Scientist: How does a nanobody grip a site that mixes greasy side chains, an exposed strand backbone and positive charges? Water has to be displaced without leaving polar groups unpaired. Our target is a BolA family transcriptional regulator from Gammaproteobacteria.

The target sequence is: MDPQQIEAILNDNLPLSFVKADGDGSHFQVIAVGDCFDGVSRIKKQKMIYGPLQEHISSGALHALTIKTFTEAQWQKDKKLMFPDLG

The starting nanobody is: QVQLQESGGGLVQAGDSLRLSCAASGRTSSIDTMGWFRQAPGKEREFVAASGFNTFYADSVKGRFTISRNNAKNTVYLQMNSLKPEDTAVYYCVASETTFFNGPDNAELYPYWGQGTQVTVSS

Predicted structure:
Amino acid sequence: MDPQQIEAILNDNLPLSFVKADGDGSHFQVIAVGDCFDGVSRIKKQKMIYGPLQEHISSGALHALTIKTFTEAQWQKDKKLMFPDLG
Amino acid sequence: QVQLQESGGGLVQAGDSLRLSCAASGRTSSIDTMGWFRQAPGKEREFVAASGFNTFYADSVKGRFTISRNNAKNTVYLQMNSLKPEDTAVYYCVASETTFFNGPDNAELYPYWGQGTQVTVSS
């Protein structure tokens, strides 16, 4: 499994303005940006992201996932401070 | 940052039970996985258990130890039954922002560690 597959699945299933995945083939880090996360609990955000990925979790293709979610406002405030290489 | 504080360690006899607790404080909203490692004198750190999206146990403790969690209090517990002298170790609480679907047993996967609590099991 590669980062672009994760990005495509999440974009197809969630109303995201931005998604970025990085990883080594089995362990991945994901940034997901969208106002669909506004006022949403951490557990519900996890379910929103893991649900579309369930096939790959069950098959063992996805071993571990670290997720950072942002609303659009949070992302504009934080992106240059936290992720300067994303421009 | 996240701070972890263990409690509940002590000296017990073989066959006894003991319950460890670990409270997380600080920026706990991003913590997904909490768990336990242990280190006996002269040995490397050994995975014990983790609780998050899934629950995992080392083979050496399955059936004897139970991990549980109170997410409202950001607290993880380790119930240790049928203790053996081989369980003697410093027990470290650990935490990570990472969700593990399998393979949570590498110490390098955990950025947050407690100070440790001593468990001593005498025969």
């Amino acid at each position: 499994m590669d980062p672009q597959q994760i990005e495509a699945i999440l974009n197809d299933n969630l109303p995201l303005s931005f998604v970025k995945a990085d990883g080594d083939g089995s362990h991945f880090q994901v940034i997901a940006v969208g106002d669909c996360f506004d006022g949403v609990s951490r557990i519900k955000k996890q379910k929103m992201i893991y649900g579309p990925l369930q096939e790959h979790i069950s098959s063992g293709a996805l071993h571990a996932l670290t997720i950072k979610t942002f609303t659009e406002a949070q992302w504009q405030k934080d992106k240059k401070l936290m992720f300067p290489d994303l421009g | 940052q996240v701070q972890l504080q263990e409690s509940g360690g002590g000296l017990v006899q073989a066959g006894d039970s003991l319950r460890l607790s670990c409270a997380a404080s600080g920026r706990t909203s991003s913590i997904d996985t909490m768990g336990w490692f242990r280190q006996a004198p002269g040995k490397e750190r050994e995975f014990v258990a983790a609780s998050g999206f899934n629950t995992f146990y080392a083979d050496s403790v399955k059936g004897r130890f139970t991990i549980s969690r109170n997410n409202a209090k950001n607290t993880v517990y380790l119930q240790m039954n049928s203790l053996k002298p081989e369980d003697t170790a410093v027990y470290y609480c650990v935490a990570s922002e990472t969700t593990f679907f399998n393979g949570p047993d590498n110490a390098e996967l955990y950025p947050y560690w407690g100070q440790g609590t001593q468990v001593t099991v005498s025969s």

Colleague: The complexes are modelled, so every binding outcome is a prediction rather than a measurement. Numbering runs sequentially along each chain, with no antibody scheme. Each step is compared with the baseline, the best design so far, and substitutions are always in the binder.

Scientist: Take F to N at position 100, in CDR3, where the ring rests on the target's A64. How does that affect recognition?

Colleague: Predicted recognition suffers, so the baseline stays. The variant finds no reliable placement. A small polar amide is probably a poor cover for alanine's methyl group.

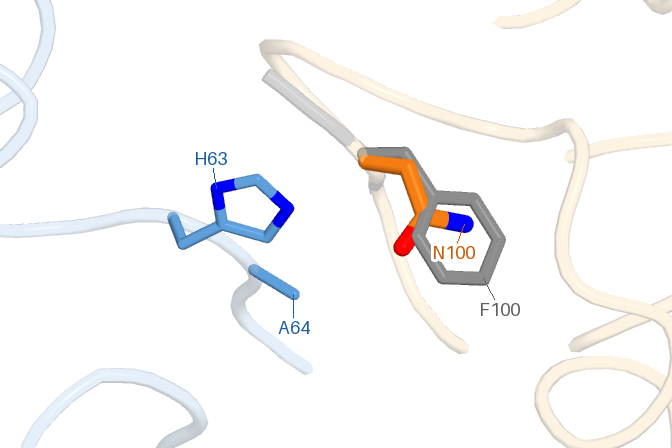
F to N at position 100 near target H63 and A64, with the old side chain gray, the new one orange and target residues blue. Each close-up shows one of several predicted models, with close polar atoms joined by dashes; the text goes by what most predictions agree on, which may be fewer bonds.

Scientist: Next come S to A at position 29, F to Q at 53 and T to R at 98. The S29 backbone hydrogen-bonds to target R42, F53 lies against target Y50, and T98 touches target A64 and hydrogen-bonds to T66. Is this likely to be harmful?

Colleague: Yes, binding is predicted to weaken, and we drop all three. The model cannot settle on a complex. Arginine may fit badly beside the strand, but no single substitution can be blamed.

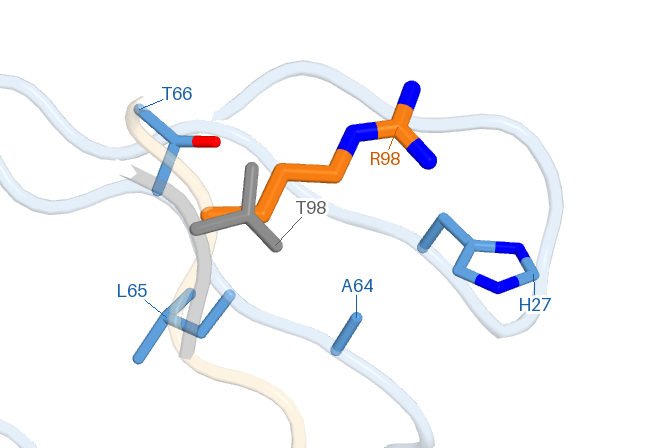
T to R at position 98, with target H27, A64, L65 and T66.

Scientist: In CDR3, N102 lies against target H63 and hydrogen-bonds to it, including backbone to backbone. Does N to Q at position 102 hold on more tightly?

Colleague: In the model, yes, and it becomes the baseline. Glutamine makes the same kinds of contact, so these don't explain the gain. Its extra methylene may let the amide sit more comfortably.

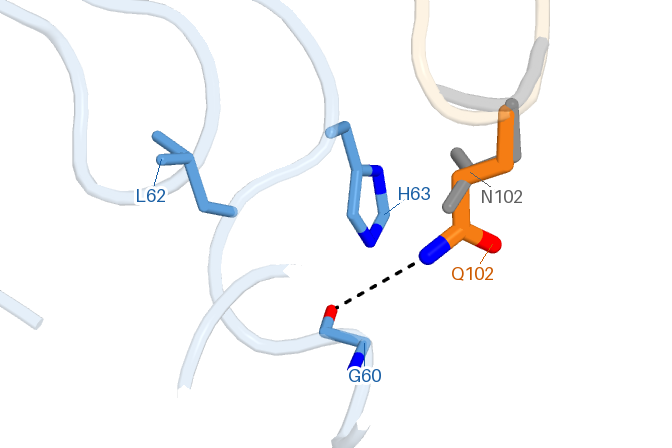
N to Q at position 102, with target G60, L62 and H63.

Scientist: Does F to L at position 53, the CDR2 residue against target Y50, improve binding?

Colleague: No, predicted binding stays about the same, and we keep phenylalanine. Leucine also meets Y50, suggesting that this contact needs no aromatic ring.

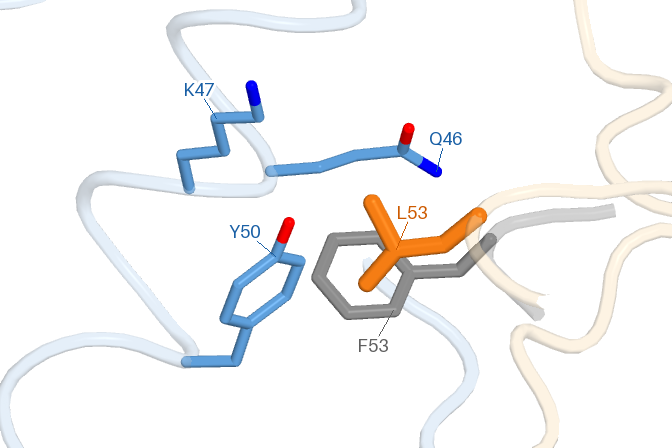
F to L at position 53, with target Q46, K47 and Y50.

Scientist: Try F to V at position 53 with L to H at 109, a CDR3 residue that grazes target H27. Does the variant lose affinity?

Colleague: No, computed affinity is roughly preserved, and the baseline stands. Valine hardly reaches target Y50, while histidine settles against H27. The effects may cancel, or both may be small.

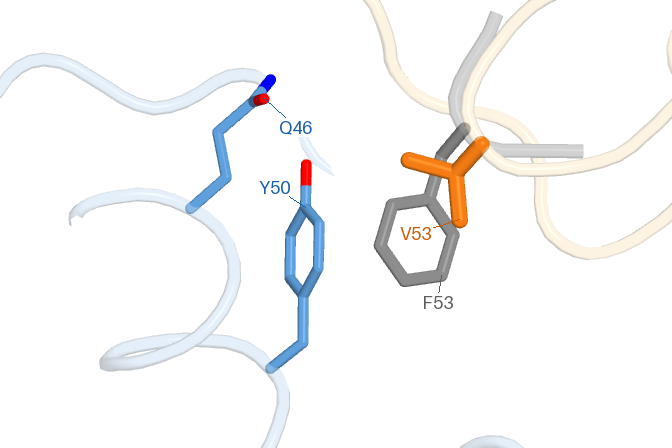
F to V at position 53, with target Q46 and Y50.

Scientist: Now N to G at position 54, F to N at 101 and Q to Y at 102. N54 has no lasting contact, and Q102 binds target H63. F101 nestles among target Y50, I57, L62, H63, A64 and L65, pairing its backbone with H63. Is this a weaker or stronger partner?

Colleague: Much weaker, the prediction says, with no dependable binding arrangement, so it is discarded. Losing the ring from that largely hydrophobic pocket is my main suspect, though the substitutions aren't separated.

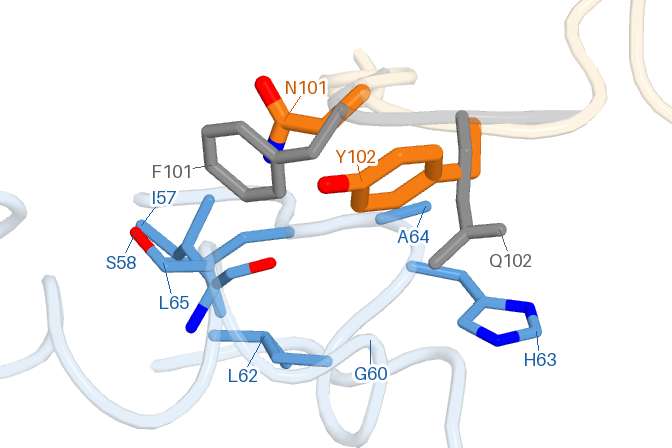
F to N at position 101 and Q to Y at 102, overlaid on the baseline's pose, with target I57, L62, H63, A64 and L65.

Scientist: In CDR1, D32 forms a salt bridge with target R42 and a hydrogen bond with Q46. What does D to Y at position 32 do to recognition?

Colleague: It looks essentially the same in the model, so aspartate stays. Tyrosine lies against both target residues, and the binder's T28 gains a backbone hydrogen bond to R42. These may compensate for the lost charge pair.

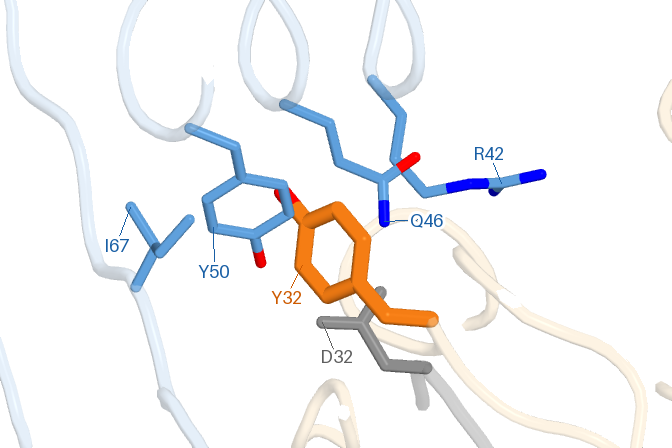
D to Y at position 32, with target R42, Q46, Y50 and I67.

Scientist: Consider S to D at position 30 and T to I at 99. S30 only brushes target R42. T99 touches and hydrogen-bonds to target Y50, and pairs backbones with L65. Is harm likely?

Colleague: No, a large benefit is predicted, and both enter the baseline. The D30 backbone hydrogen-bonds to R42. I99 loses the bond to Y50 but keeps the backbone pairing and leans on target Q46. Negative charge near arginine and a greasier side chain by the strand could both help; I can't divide the credit.

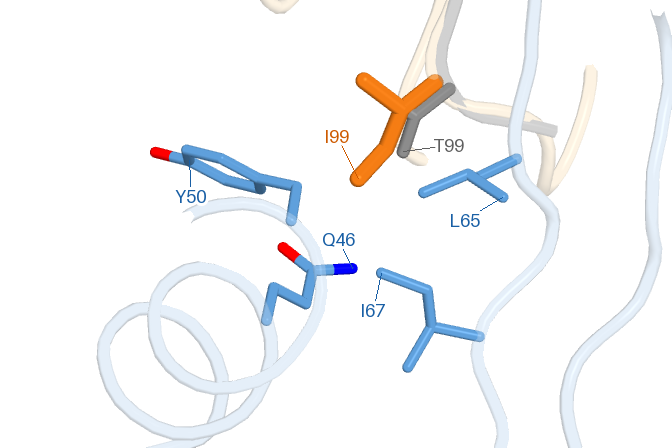
T to I at position 99, with target Q46, Y50, L65 and I67.

Scientist: With that backbone bond from D30 to target R42, does D to E at position 30 tighten the grip?

Colleague: Seemingly not; the modelled grip is similar, and D30 remains. Glutamate keeps the bond and adds a salt bridge to target K68. An exposed ion pair may barely repay the cost of shedding water.

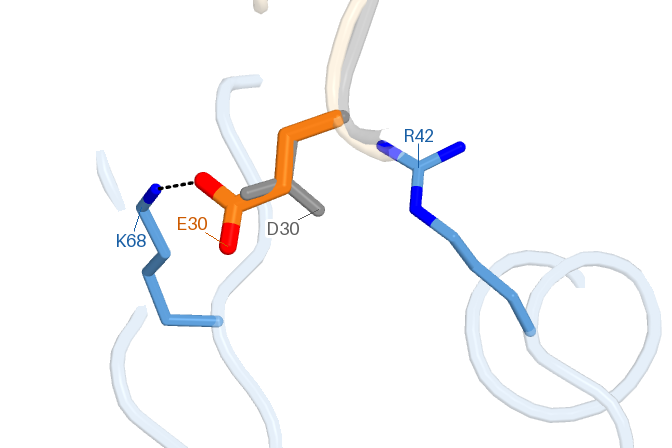
D to E at position 30, with target R42 and K68.

Scientist: What about D to I at position 30, again beside target R42, with E to L at 97? In this baseline, E97 only skims target L65 and T66. Is binding better?

Colleague: No, it is predicted to be worse, so neither is kept. I30 loses the hydrogen bond to R42, and L97 scarcely meets T66. Removing two acids near a positive surface, with little packing in return, may be the cost.

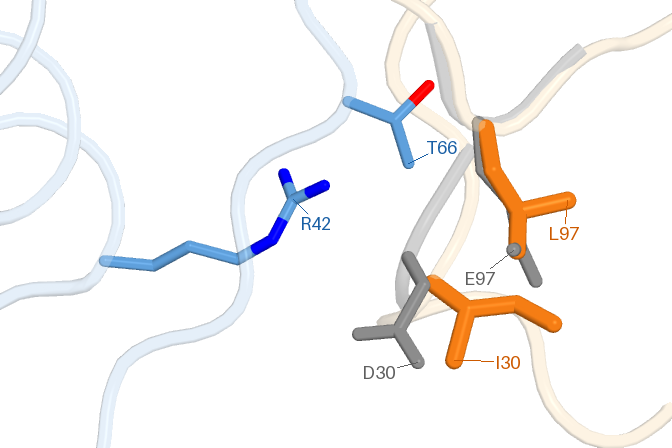
D to I at position 30 and E to L at 97, with target R42 and T66.

Scientist: I99 touches target Q46 and pairs backbones with L65. Does I to F at position 99 lose affinity?

Colleague: Yes, predicted affinity falls sharply, and isoleucine stays. Yet the ring keeps those contacts and adds target Y50 and I67, while the binder's T98 now meets target L65. The contacts don't explain the loss; perhaps the ring is too bulky to fit without strain.

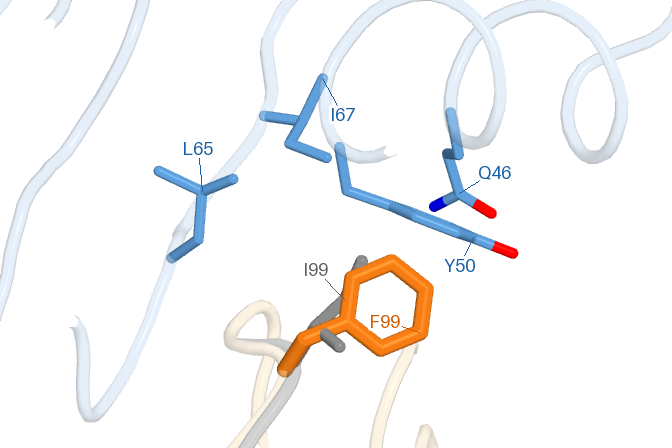
I to F at position 99, with target Q46, Y50, L65 and I67.

Scientist: G103, in CDR3, makes only glancing contact with target H27. Does G to S at position 103 give a weaker or stronger partner?

Colleague: Stronger, by prediction, and it joins the baseline. Serine has no persistent target contact, so the interface offers no explanation. Being less flexible than glycine, it may steady the loop.

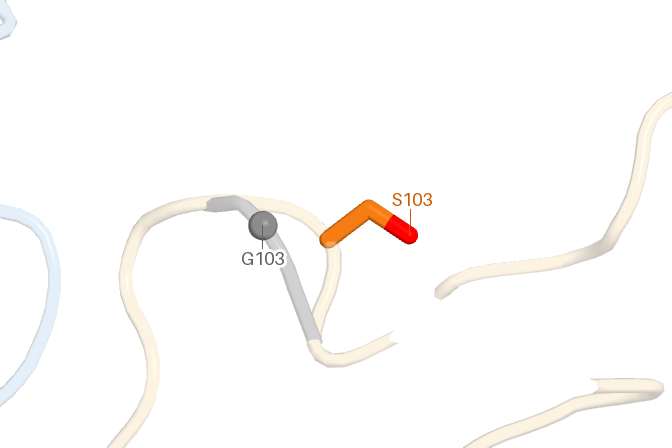
G to S at position 103, with no target residue near enough to be drawn.

Scientist: Now S to A at position 29, F to L at 53 and F to Y at 100. The old residues contact target R42 through a backbone hydrogen bond, and Y50 and A64 through packing, respectively. How does recognition change?

Colleague: Predicted recognition improves, and all three carry forward. A29 only brushes R42, while L53 and Y100 keep their predecessors' partners. The binder's I99 shifts from target Q46 onto Y50, L65 and I67, which may seat it better. Leucine alone was neutral earlier, but that doesn't tell us which substitution helps here.

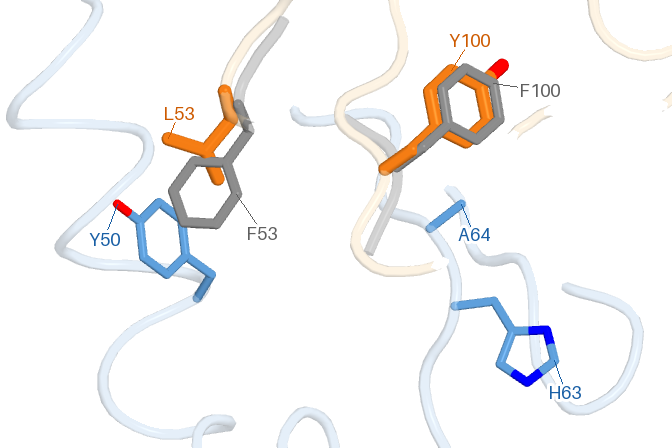
F to Y at position 100 and F to L at 53, with target Y50, H63 and A64.

Scientist: D32 still binds target R42 and Q46, and F101 fills its pocket. Are D to N at position 32 and F to S at 101 likely to be harmful?

Colleague: Yes, severely so in the prediction, and both are dropped. No convincing complex emerges. Since position 32 earlier tolerated losing its charge, I suspect mainly the emptied pocket.

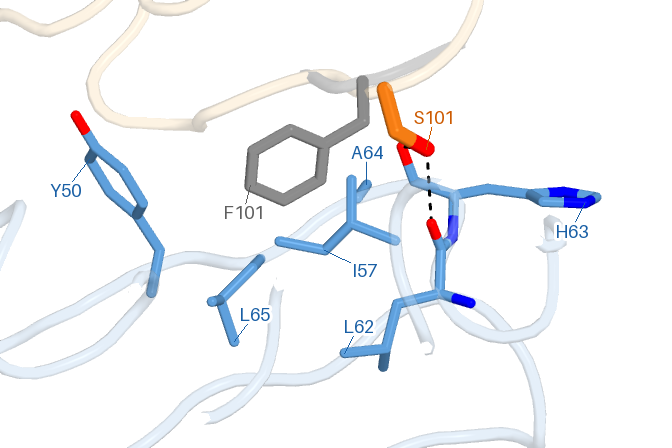
F to S at position 101, with target Y50, I57, L62, H63, A64 and L65.

Scientist: Take A to W at position 29, D to I at 30 and F to N at 101. A29 grazes target R42, D30 now has both a backbone bond and a salt bridge to it, and F101 occupies the pocket. Does this hold on more tightly?

Colleague: No, the predicted grip is far looser, with no trustworthy placement, so the baseline stands. Again the ring at 101 is missing, although the CDR1 substitutions may contribute.

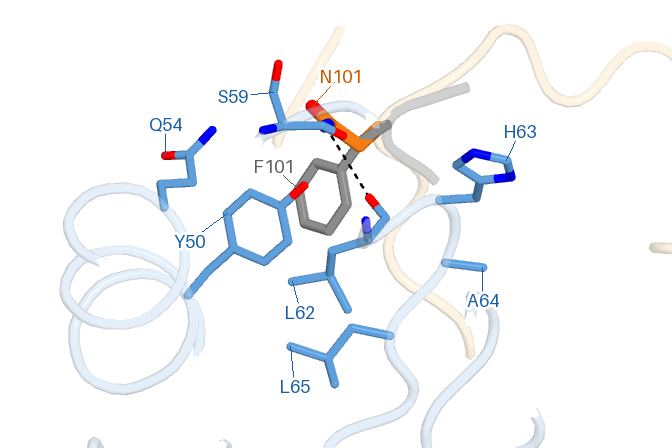
F to N at position 101, with target Y50, L62, H63, A64 and L65.

Scientist: Y100 covers target A64. Does Y to L at position 100 improve binding?

Colleague: No, modelled binding is worse, and tyrosine stays. Leucine hardly touches target H63 and A64. The binder's I99 trades target L65 and I67 for Q46, although its L109 gains target H27. Together with the asparagine result, this suggests that position 100 wants a broad aromatic face.

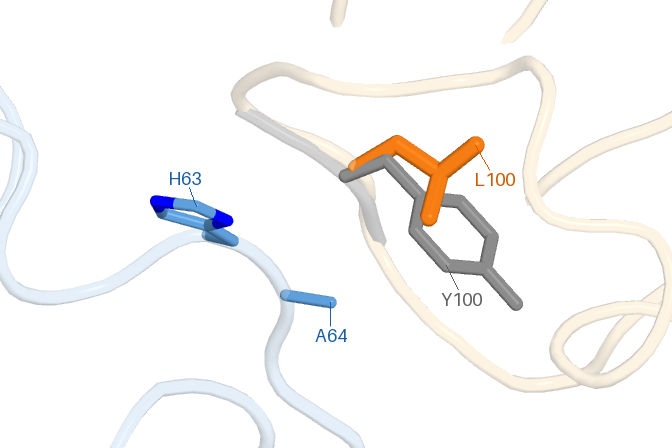
Y to L at position 100, with target H63 and A64.

Scientist: Does D to H at position 30 lose affinity, given aspartate's salt bridge and backbone bond to target R42?

Colleague: No, computed affinity is about preserved, and we keep aspartate. Histidine makes only faint contact with R42, so those interactions seem dispensable in this baseline.

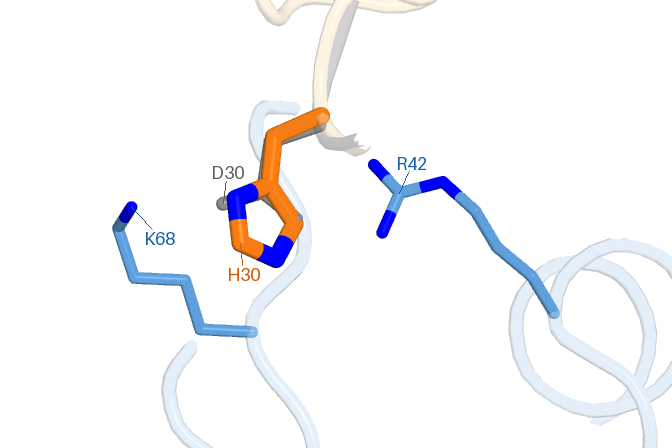
D to H at position 30, with target R42 and K68.

Scientist: And F to D at position 101 alone, in the pocket lined by target Y50, I57 and L62 through L65? Weaker or stronger?

Colleague: Far weaker, as predicted by the model, which finds no credible pose. F101 stays. This isolates the position: aspartate probably leaves the pocket unfilled and is costly to bury, consistent with the earlier losses involving asparagine and serine.

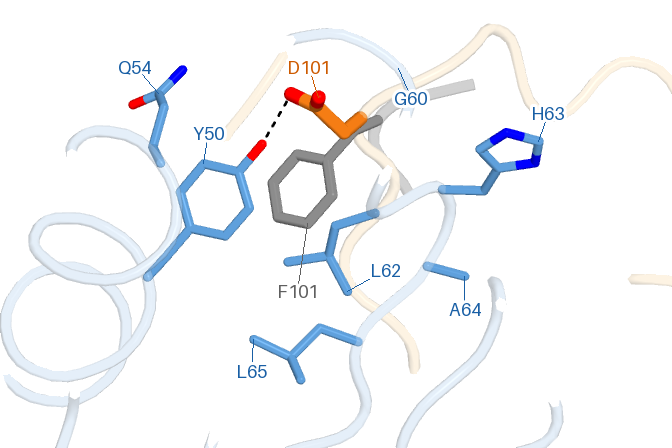
F to D at position 101, with target Y50, L62, H63, A64 and L65.

Scientist: L53 sits against target Y50. What does L to Y at position 53 do to recognition?

Colleague: Predicted recognition suffers, so leucine remains. Tyrosine still meets Y50, but the binder's I99 loses target L65 and picks up Q46. Since phenylalanine and leucine were comparable earlier, the hydroxyl or the changed surroundings may matter more than the ring.

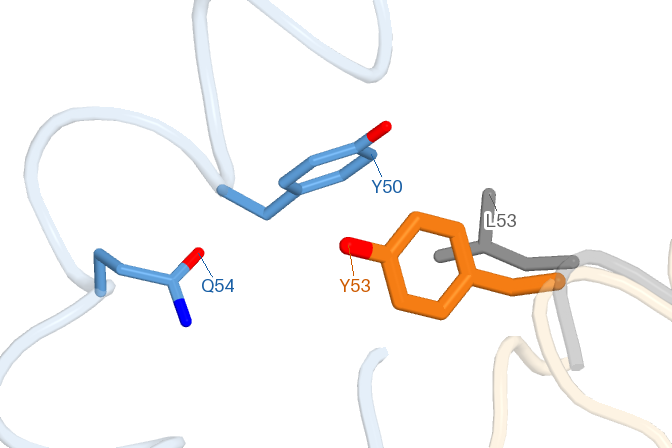
L to Y at position 53, with target Y50 and Q54.

Scientist: Which design comes out best overall?

Colleague: The one carrying A29, D30, L53, I99, Y100, Q102 and S103. It is predicted to bind far better than the start, with a confidently modelled interface.

Its sequence is: QVQLQESGGGLVQAGDSLRLSCAASGRTADIDTMGWFRQAPGKEREFVAASGLNTFYADSVKGRFTISRNNAKNTVYLQMNSLKPEDTAVYYCVASETIYFQSPDNAELYPYWGQGTQVTVSS

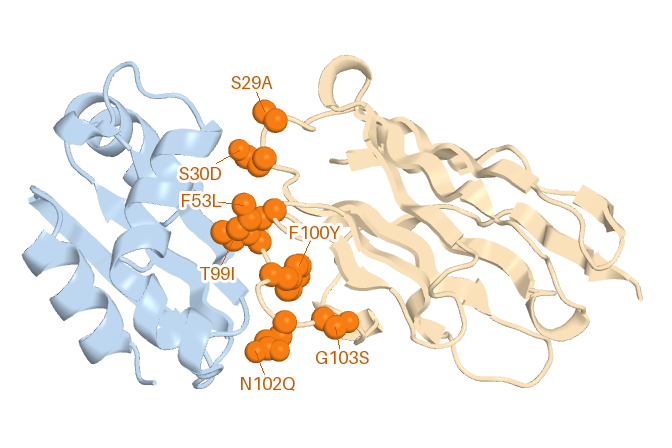
The final complex, with the target pale blue, the binder pale orange and side chains that differ from the start as orange spheres.

Scientist: So what does this target want from a binder?

Colleague: The predictions favor a CDR3 that pairs its backbone with target H63 and L65 and plants F101 in the neighboring hydrophobic pocket. Around that anchor, they favor isoleucine at 99, an aromatic ring at 100 over target A64, glutamine at 102 against H63, and serine over glycine at 103. The best design also keeps T98 hydrogen-bonded to target T66 and leucine at 53 against target Y50.

At the charged edge, the binder's D30 and D32 pair with target R42, and its E97 with target K68, though 30 and 32 each tolerate some replacements. The predictions argue against small polar or charged residues at 101, phenylalanine at 99, leucine or asparagine at 100, tyrosine at 53, and making both 30 and 97 hydrophobic.